# Mutating a minibinder against a cyanovirin-N domain

The surface this binder covers belongs to a cyanovirin-N domain-containing protein from Pseudomonadota. It is made of strands and their adjoining loops, with a little helix, and mixes aromatic and charged side chains with exposed backbone. Every structure and outcome here is computed rather than measured, so anything said about binding is a prediction.

The target: MKNFFLTAAFVCAAGGAYAAPSTFQQTCSNIEFAYLGSDAGVAATCLTAAGAPNQTSIVVPGISNENGTLTRSGGASSFQKSCGNIDIQITGTAGVFLTALCRDGNGNSQSTSIEIEGLGNNDGNLAF

The 63-residue starting binder: DDKLRAINLIQQAFRRIFMRMMRRFLRRNGGSDEDERAFLRFYREFRREMYIFLLELFEELEQ

Predicted complex (target, then binder):
């Protein structure tokens, strides 16, 4: 019984100190890309601590299109201005990925993906 | 680009419809997790083709 409590505490603590994999996919459903005004974001239905579904969304910063490749950048995301076929894919337990076809410098579309890191569910609300 | 935004919004609507219909179909027919994964593989391939089609259509319709 003591080991179960320590295991639970360890799992709760693992989500916070560095660029960790997202965890919101464990308790959220209907996960999709969303425009939030001119910004790029994620929308989902997330369970509260009480188990109730809550519709939530969050801006995802720091992703740009560099010559057809999704790349981390500072500030607000800009990839949504030059990428199409934007989707969110969940790869088993490996993580949550943003996928797209992004225009390169020649106007050609390149298939590309990037992990969304550090996104969790805080009592039914998406949060980094 | 207004064209890319419009196409992405169409694909979002398609995603919502597809997922709802897929889950309803699997519940009604006793579908397995394997069947769901097969539908999702088809969905990913189909939405890529939808994007290419819509992009070409919008390019042809622009003056």
């Amino acid at each position: 019984m003591k080991n179960f409590f320590l295991t639970a505490a360890f799992v709760c603590a693992a989500g916070g100190a560095y660029a960790a994999p997202s965890t919101f996919q464990q308790t959220c459903s209907n996960i999709e890309f969303a425009y939030l005004g001119s910004d790029a974001g994620v929308a989902a239905t997330c369970l509260t601590a009480a188990g109730a579904p809550n519709q939530t969304s969050i801006v995802v910063p720091g992703i740009s299109n560099e010559n057809g490749t999704l790349t981390r950048s500072g500030g607000a995301s800009s990839f949504q201005k030059s990428c199409g076929n934007i989707d969110i894919q969940i790869t088993g337990t490996a993580g949550v990925f943003l996928t797209a076809l992004c225009r390169d410098g020649n106007g050609n579309s390149q298939s590309t993906s990037i992990e969304i890191e550090g996104l969790g569910n805080n009592d039914g609300n998406l949060a980094f | 680009d207004d064209k890319l935004r419009a196409i992405n919004l169409i694909q979002q609507a398609f995603r919502r419809i597809f997922m709802r219909m897929m889950r309803r179909f699997l519940r009604r027919n006793g579908g397995s997790d394997e069947d769901e994964r097969a539908f999702l593989r088809f969905y990913r391939e189909f939405r890529r083709e939808m994007y290419i089609f819509l992009l070409e259509l919008f390019e042809e319709l622009e003056q």

The binder's first helix lies along target Ile31 to Gly37 and reaches the loop from Cys83 to Ile86. Its second helix meets that loop too, along with target Asp87, Gln89 and Leu101. Each mutant is built from the running best and compared with it.

## F25Y

What does adding a hydroxyl to Phe25, in the binder's first helix, do?

Result: The mutant ranks about the same. Neither ring makes lasting contact with the target, so the hydroxyl has no evident partner there. Phe25 stays.

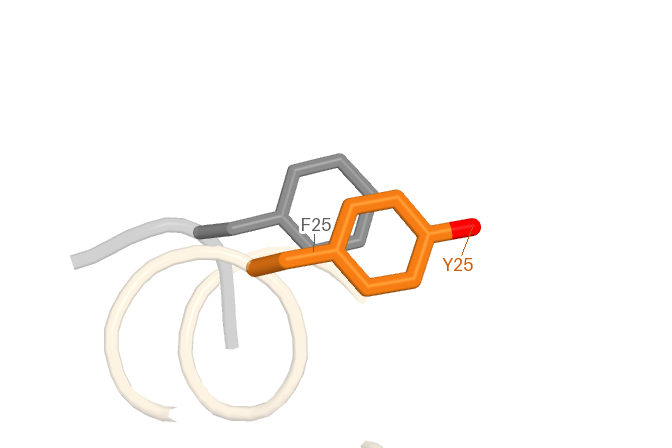
F25Y, with no target residue near enough to draw; close-ups show the old side chain in gray, the new one in orange and target residues in blue. In every panel, a dashed line is a polar contact in that particular model; a bond that most other predictions lack is treated as absent in the text.

## R15K, R47Y, Y51I and L55F

How does the binder fare with lysine in its first helix and three substitutions in its second?

Result: It ranks far lower, with no reliably predicted placement. Binder Arg15 and Arg47 had formed salt bridges with target Asp87 and hydrogen bonds to nearby backbone, while Tyr51 lay against target Gly84, Asn85 and Leu101. Leu55 was outside the interface. The loss cannot be pinned on one mutation.

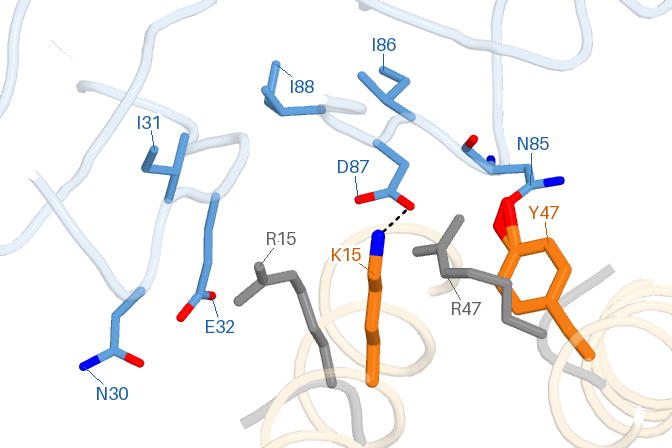
R47Y and R15K, shown with target Asn30 to Glu32 and Asn85 to Ile88.

## N8E

What happens when Asn8, in the binder's first helix, becomes glutamate?

Result: The mutant ranks lower. Asparagine had hydrogen-bonded to target Tyr35 and the backbone of Cys83, Asn85 and Ile86. Glutamate only rests against target Phe33 and Tyr35, and neighboring binder residues lose some packing, although binder Arg15 gains a salt bridge to target Glu32. The longer side chain, unable to donate hydrogen bonds, probably suits this backbone-lined spot poorly.

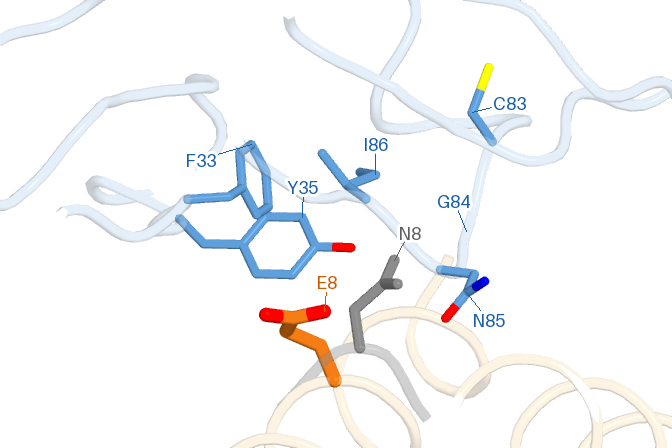
N8E beside target Phe33, Tyr35 and Cys83 to Ile86.

## Q11K, R47F, Y51P and L55Y

What comes of lysine at binder position 11, with phenylalanine, proline and tyrosine in the second helix?

Result: This combination ranks far lower, and its position on the target is uncertain. Binder Gln11, Arg47 and Tyr51 had all contacted target Asn85; Leu55 had no steady partner. Phenylalanine cannot replace arginine's polar bonds and proline tends to disrupt helices, but their effects are not separated here.

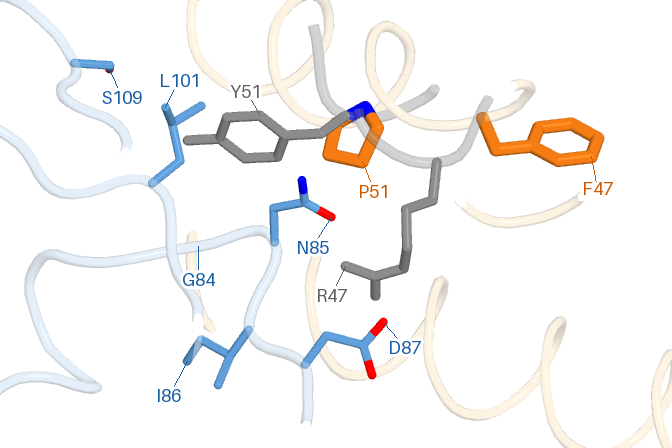
Y51P and R47F with target Gly84 to Asp87, Leu101 and Ser109.

## L4E, R15Y, R23K and R47Q

What if the binder exchanges three arginines and takes a glutamate near its N-terminus?

Result: The design ranks far lower. Binder Glu4 hydrogen-bonds to the backbone of target Gly84, replacing leucine's packing against Ser82 and Cys83. Binder Tyr15 and Lys23 lose the arginines' contacts around target Asn30 to Glu32, and Gln47 only grazes target Asn85. Losing the salt bridges to target Asp87 may contribute, though no mutation is isolated.

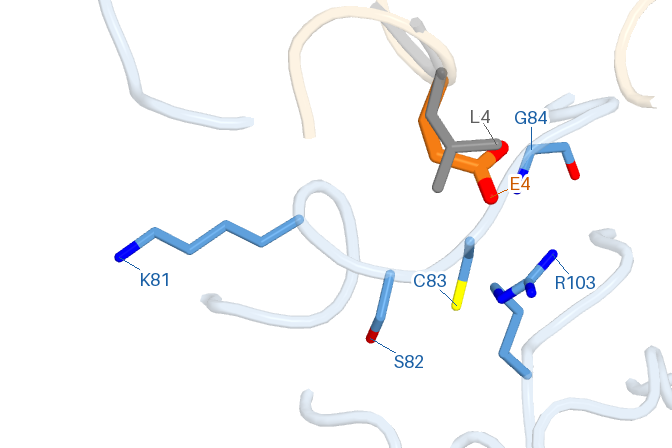
L4E next to target Lys81 to Gly84 and Arg103.

## Q12V

How does valine compare with glutamine at position 12 of the binder's first helix?

Result: The mutant ranks higher and becomes the running best. Valine gives up a hydrogen bond to the backbone of target Phe33 but still rests against that residue. Binder Gln11 gains a bond to the backbone of target Asn85, and binder Arg15 a salt bridge to Glu32, while binder Asn8 loses its contacts with target Asn85 and Ile86. A compact, nonpolar side chain may suit the aromatic neighbor, though the contacts are a mixed trade.

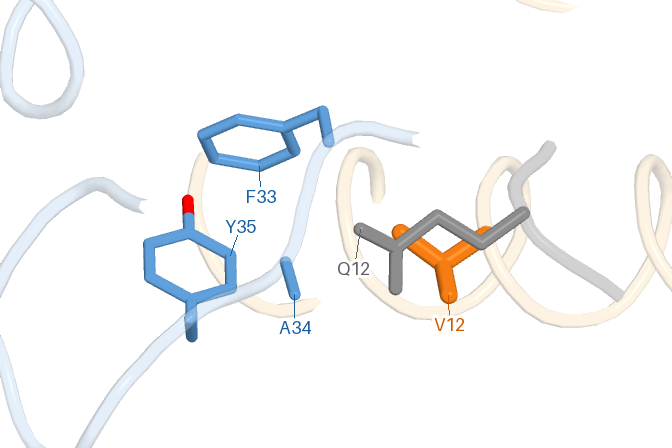
Q12V alongside target Phe33, Ala34 and Tyr35.

## N8D, Q11L, V12N and Y51F

Where do four substitutions of broadly similar size leave the binder?

Result: Together they rank lower. Binder Asp8 bonds to the backbone of target Asn85 and Ile86 instead of to Tyr35 and Cys83. Binder Leu11 loses glutamine's bonds to target Asn85, and Asn12 merely brushes target Phe33. Binder Phe51 keeps tyrosine's contacts with target Gly84, Asn85 and Leu101, suggesting that the ring supplies that packing. Which change is responsible remains open.

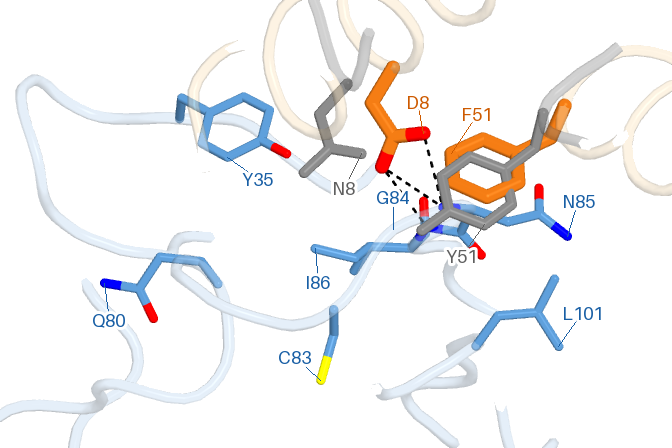
N8D and Y51F with target Tyr35, Cys83 to Ile86 and Leu101.

## L9E

What is the effect of a negative charge at position 9 in the binder's first helix?

Result: The ranking is essentially unchanged, and Leu9 stays. Both side chains lie against target Tyr35, so glutamate's hydrocarbon stem may be enough for this contact.

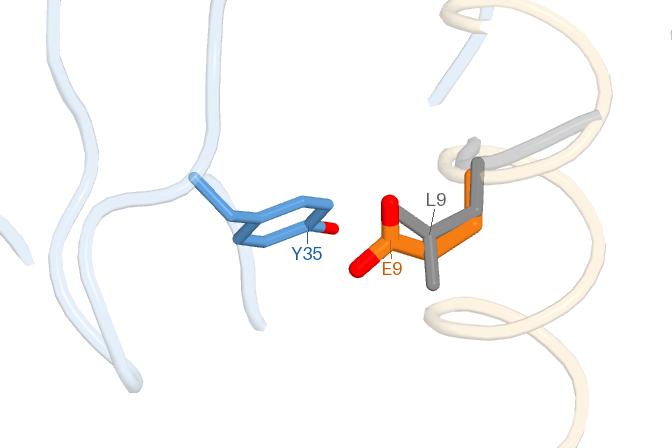
L9E beside target Tyr35.

## D33A

What follows from trimming Asp33, in the binder's second helix, to alanine?

Result: The mutant ranks level with the running best and is not kept. Neither residue engages the target, which probably explains why removing the charge matters little.

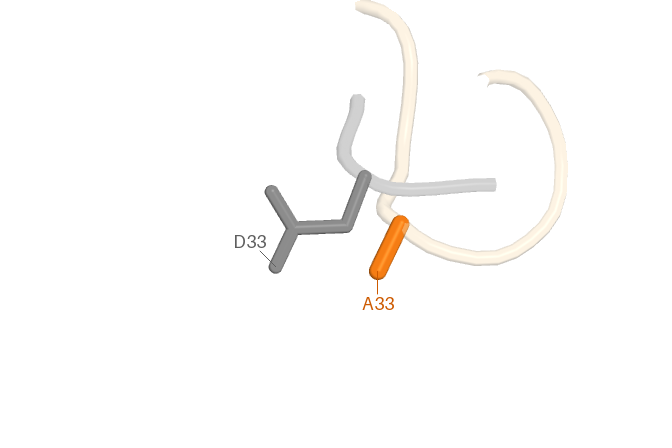
D33A, with no target residue close enough to show.

## L4F, R5I, N8L and R47Y

How do three nonpolar substitutions in the binder's first helix and a tyrosine in its second perform?

Result: They rank far lower, leaving no dependable model of the complex. Binder Leu4 had fitted against target Ser82 and Cys83, and binder Arg5, Asn8 and Arg47 had hydrogen-bonded to the backbone of target Gly37, Cys83 and Asn85 to Ile86, respectively. Removing so much polar anchoring is a plausible cause.

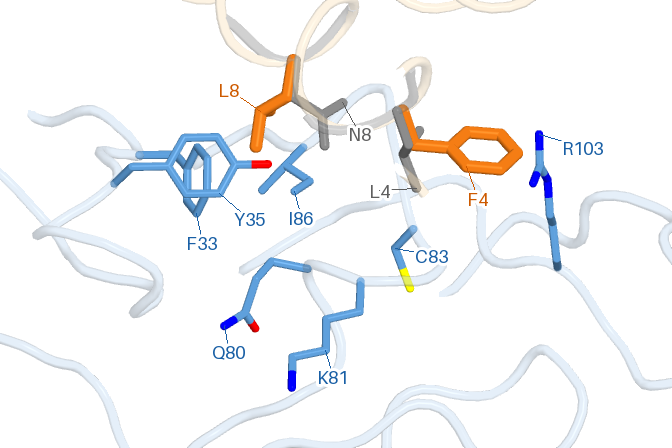
N8L and L4F, overlaid on the earlier design's pose, near target Phe33, Tyr35, Cys83 and Ile86.

## D1S, L4I, Q11R and R23I

What about changing the binder's first residue and three positions along its first helix?

Result: The mutant ranks far lower and has no trustworthy placement. Binder Asp1 and Arg23 had only skimmed target Lys81 and Asn30. The firmer contacts were binder Leu4 with target Ser82 and Cys83, and binder Gln11 with target Asn85. Disturbing those may matter more, but this is not tested separately.

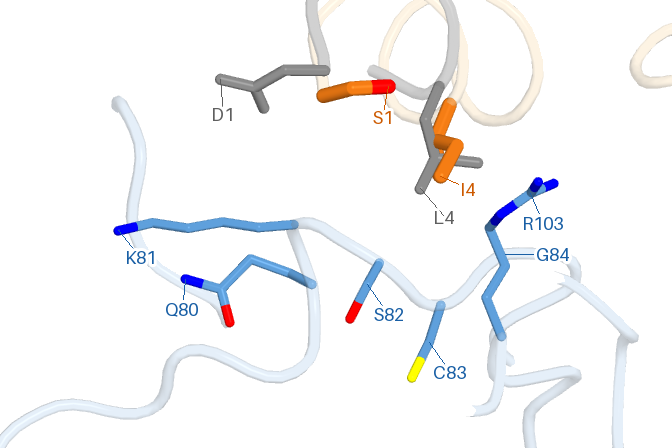
L4I and D1S with target Gln80 to Gly84 and Arg103.

## I52F

What does an aromatic ring do at position 52 of the binder's second helix?

Result: It ranks about the same, so Ile52 remains. Phenylalanine reaches target Leu101 and Ser109, where isoleucine had no steady contact, but the added packing brings no clear gain.

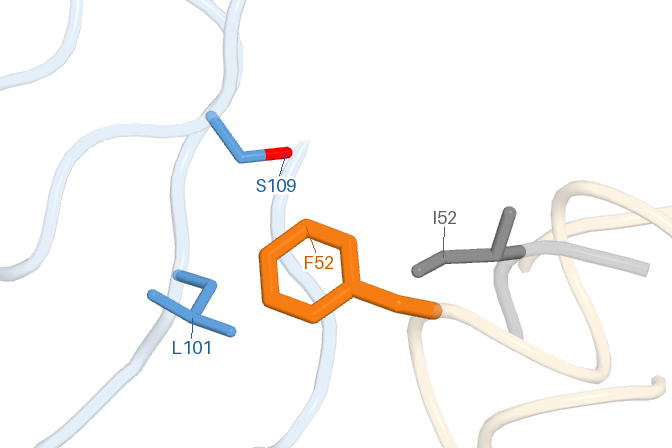
I52F near target Leu101 and Ser109.

## N8H

How does histidine fare in place of the binder's Asn8?

Result: There is no real change in rank, and Asn8 stays. Histidine trades bonds to target Tyr35 and Cys83 for one to the backbone of Phe33, and nestles against Phe33 and Tyr35. Binder Leu4 and Leu9 lose their packing. Unlike glutamate, histidine can donate a hydrogen bond, which may help it compensate.

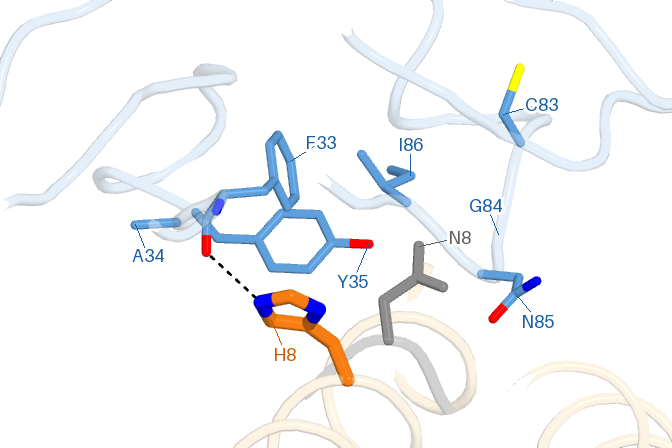
N8H among target Phe33 to Tyr35 and Cys83 to Ile86.

## Y51R

What happens with arginine replacing Tyr51 in the binder's second helix?

Result: This single mutation ranks far lower, and the prediction no longer settles on a binding arrangement. Tyrosine had covered target Gly84, Asn85 and Leu101. Glycine's lack of a side chain lets a flat ring approach the backbone closely, a fit that flexible, charged arginine probably cannot reproduce.

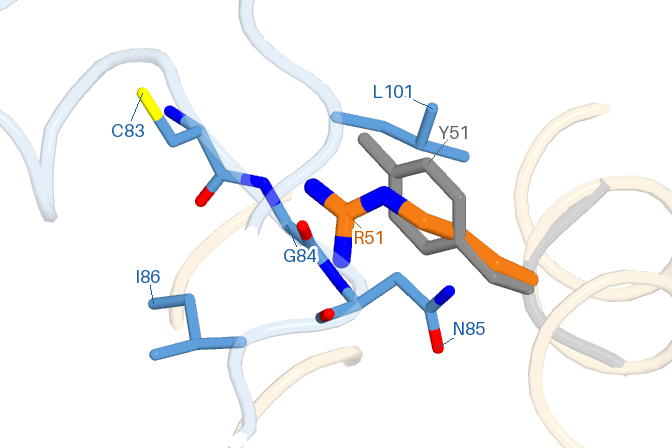
Y51R, superimposed on the earlier design's pose, with target Cys83 to Ile86 and Leu101.

## Y51V

And how does valine do at the same binder position?

Result: Valine also ranks far lower, again without a reliable placement. It is nonpolar but probably too short to span target Gly84, Asn85 and Leu101. Since phenylalanine preserved those contacts earlier, the inference is that this spot favors an aromatic ring.

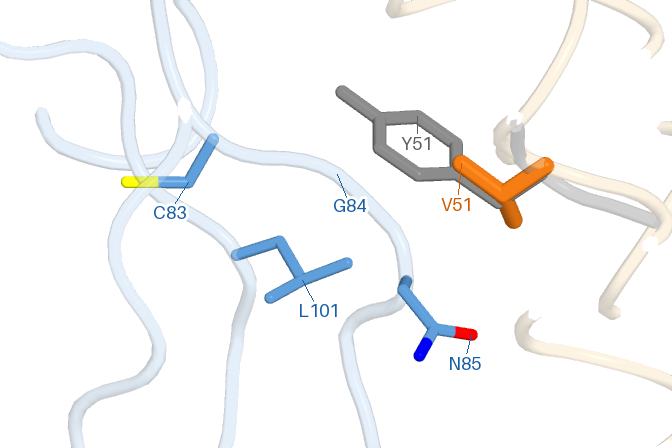
Y51V, placed on the earlier design's pose, with target Cys83 to Asn85 and Leu101.

## Y43R

What does arginine do in place of Tyr43 in the binder's second helix?

Result: The mutant ranks lower. Tyrosine had lightly touched target Asp87, and arginine forms no lasting contact despite its complementary charge. Binder Arg47 loses packing and a backbone bond at target Asn85, while binder Asn8 regains contacts with that loop. Tyr43 may help position Arg47.

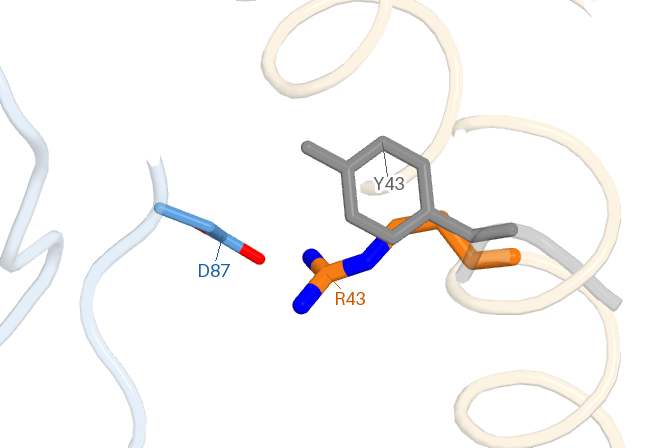
Y43R near target Asp87.

## R15P

What is the effect of proline at position 15, midway along the binder's first helix?

Result: It ranks far lower. Arginine's bond to the backbone of target Ile31 and salt bridge to Glu32 disappear, and binder Arg47 loses packing against target Asn85. Proline may also distort the helix, so the drop need not reflect lost contacts alone.

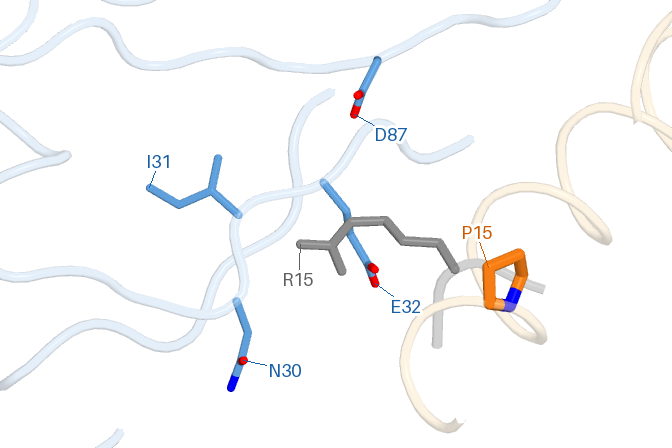
R15P with target Asn30 to Glu32 and Asp87.

## A6R, Q11L, S32G and I52F

How do two mutations in the binder's first helix, one in its loop and one in its second helix combine?

Result: The mutant ranks higher and becomes the running best. Binder Leu11 leans against target Asn85 instead of hydrogen-bonding to it, and binder Phe52 meets target Leu101. Binder Asn8 gains contact with target Gly84 and recovers its backbone bonds to Asn85 and Ile86, while binder Arg15 lets go of target Glu32. Binder positions 6 and 32 remain outside the interface.

No mutation can take sole credit: I52F alone made no clear difference, and Q11L also appeared in a lower-ranking mutant.

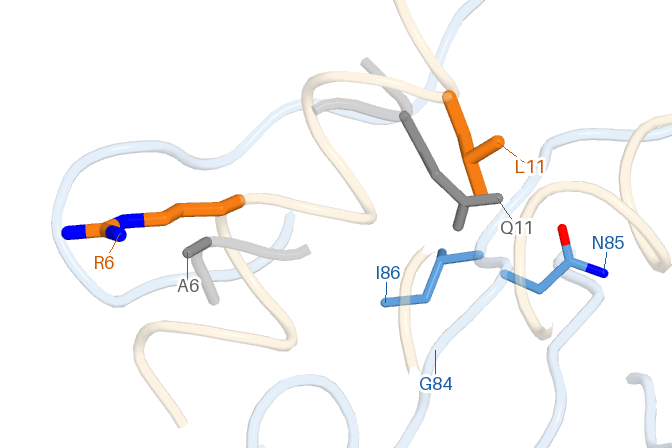
Q11L and A6R, shown with target Gly84, Asn85 and Ile86.

## The overall best design

That last mutant is the overall best, carrying A6R, Q11L, Q12V, S32G and I52F. It ranks far higher than the start, and its interface is confidently predicted.

Its sequence: DDKLRRINLILVAFRRIFMRMMRRFLRRNGGGDEDERAFLRFYREFRREMYFFLLELFEELEQ

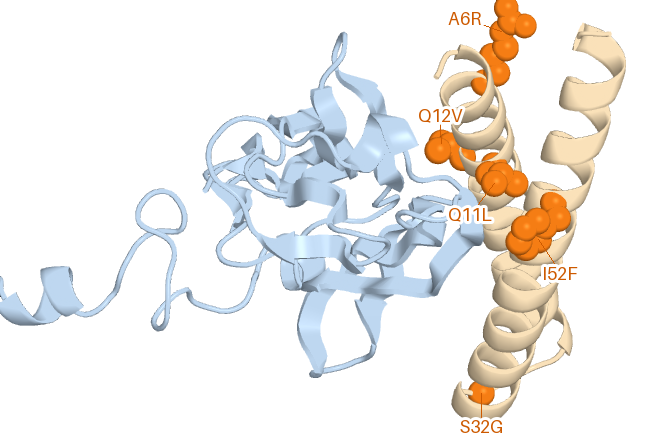
The whole final complex, with the target in pale blue, the binder in pale orange and side chains that differ from the start as orange spheres.

## What this target wants from a binder

The predictions favor a binder that surrounds the target's Cys83 to Ile86 loop. Binder position 51 calls for an aromatic ring over target Gly84, Asn85 and Leu101. Position 8 suits asparagine, which bonds to the loop's backbone and target Tyr35; histidine is tolerated.

Beside the loop, the models favor binder Arg15 and Arg47, which pair with target Asp87 and bond to nearby backbone, along with binder Tyr43, which hydrogen-bonds to Asp87 in the final model. Binder Leu4 covers target Ser82 to Gly84, Arg5 reaches target Tyr35 and Gly37, and Arg16 pairs with target Glu32. The case for Leu4, Arg5 and Arg47 rests on contacts and combined mutations, and Arg16 is never varied.

Valine is favored over glutamine at binder position 12, although its contact with target Phe33 does not persist in the final model. Leu11 and Phe52 add packing in the best combination, while binder positions 9, 25 and 33 tolerate the substitutions tried. The predictions argue against glutamate at 8, proline at 15, arginine at 43, and arginine or valine at 51.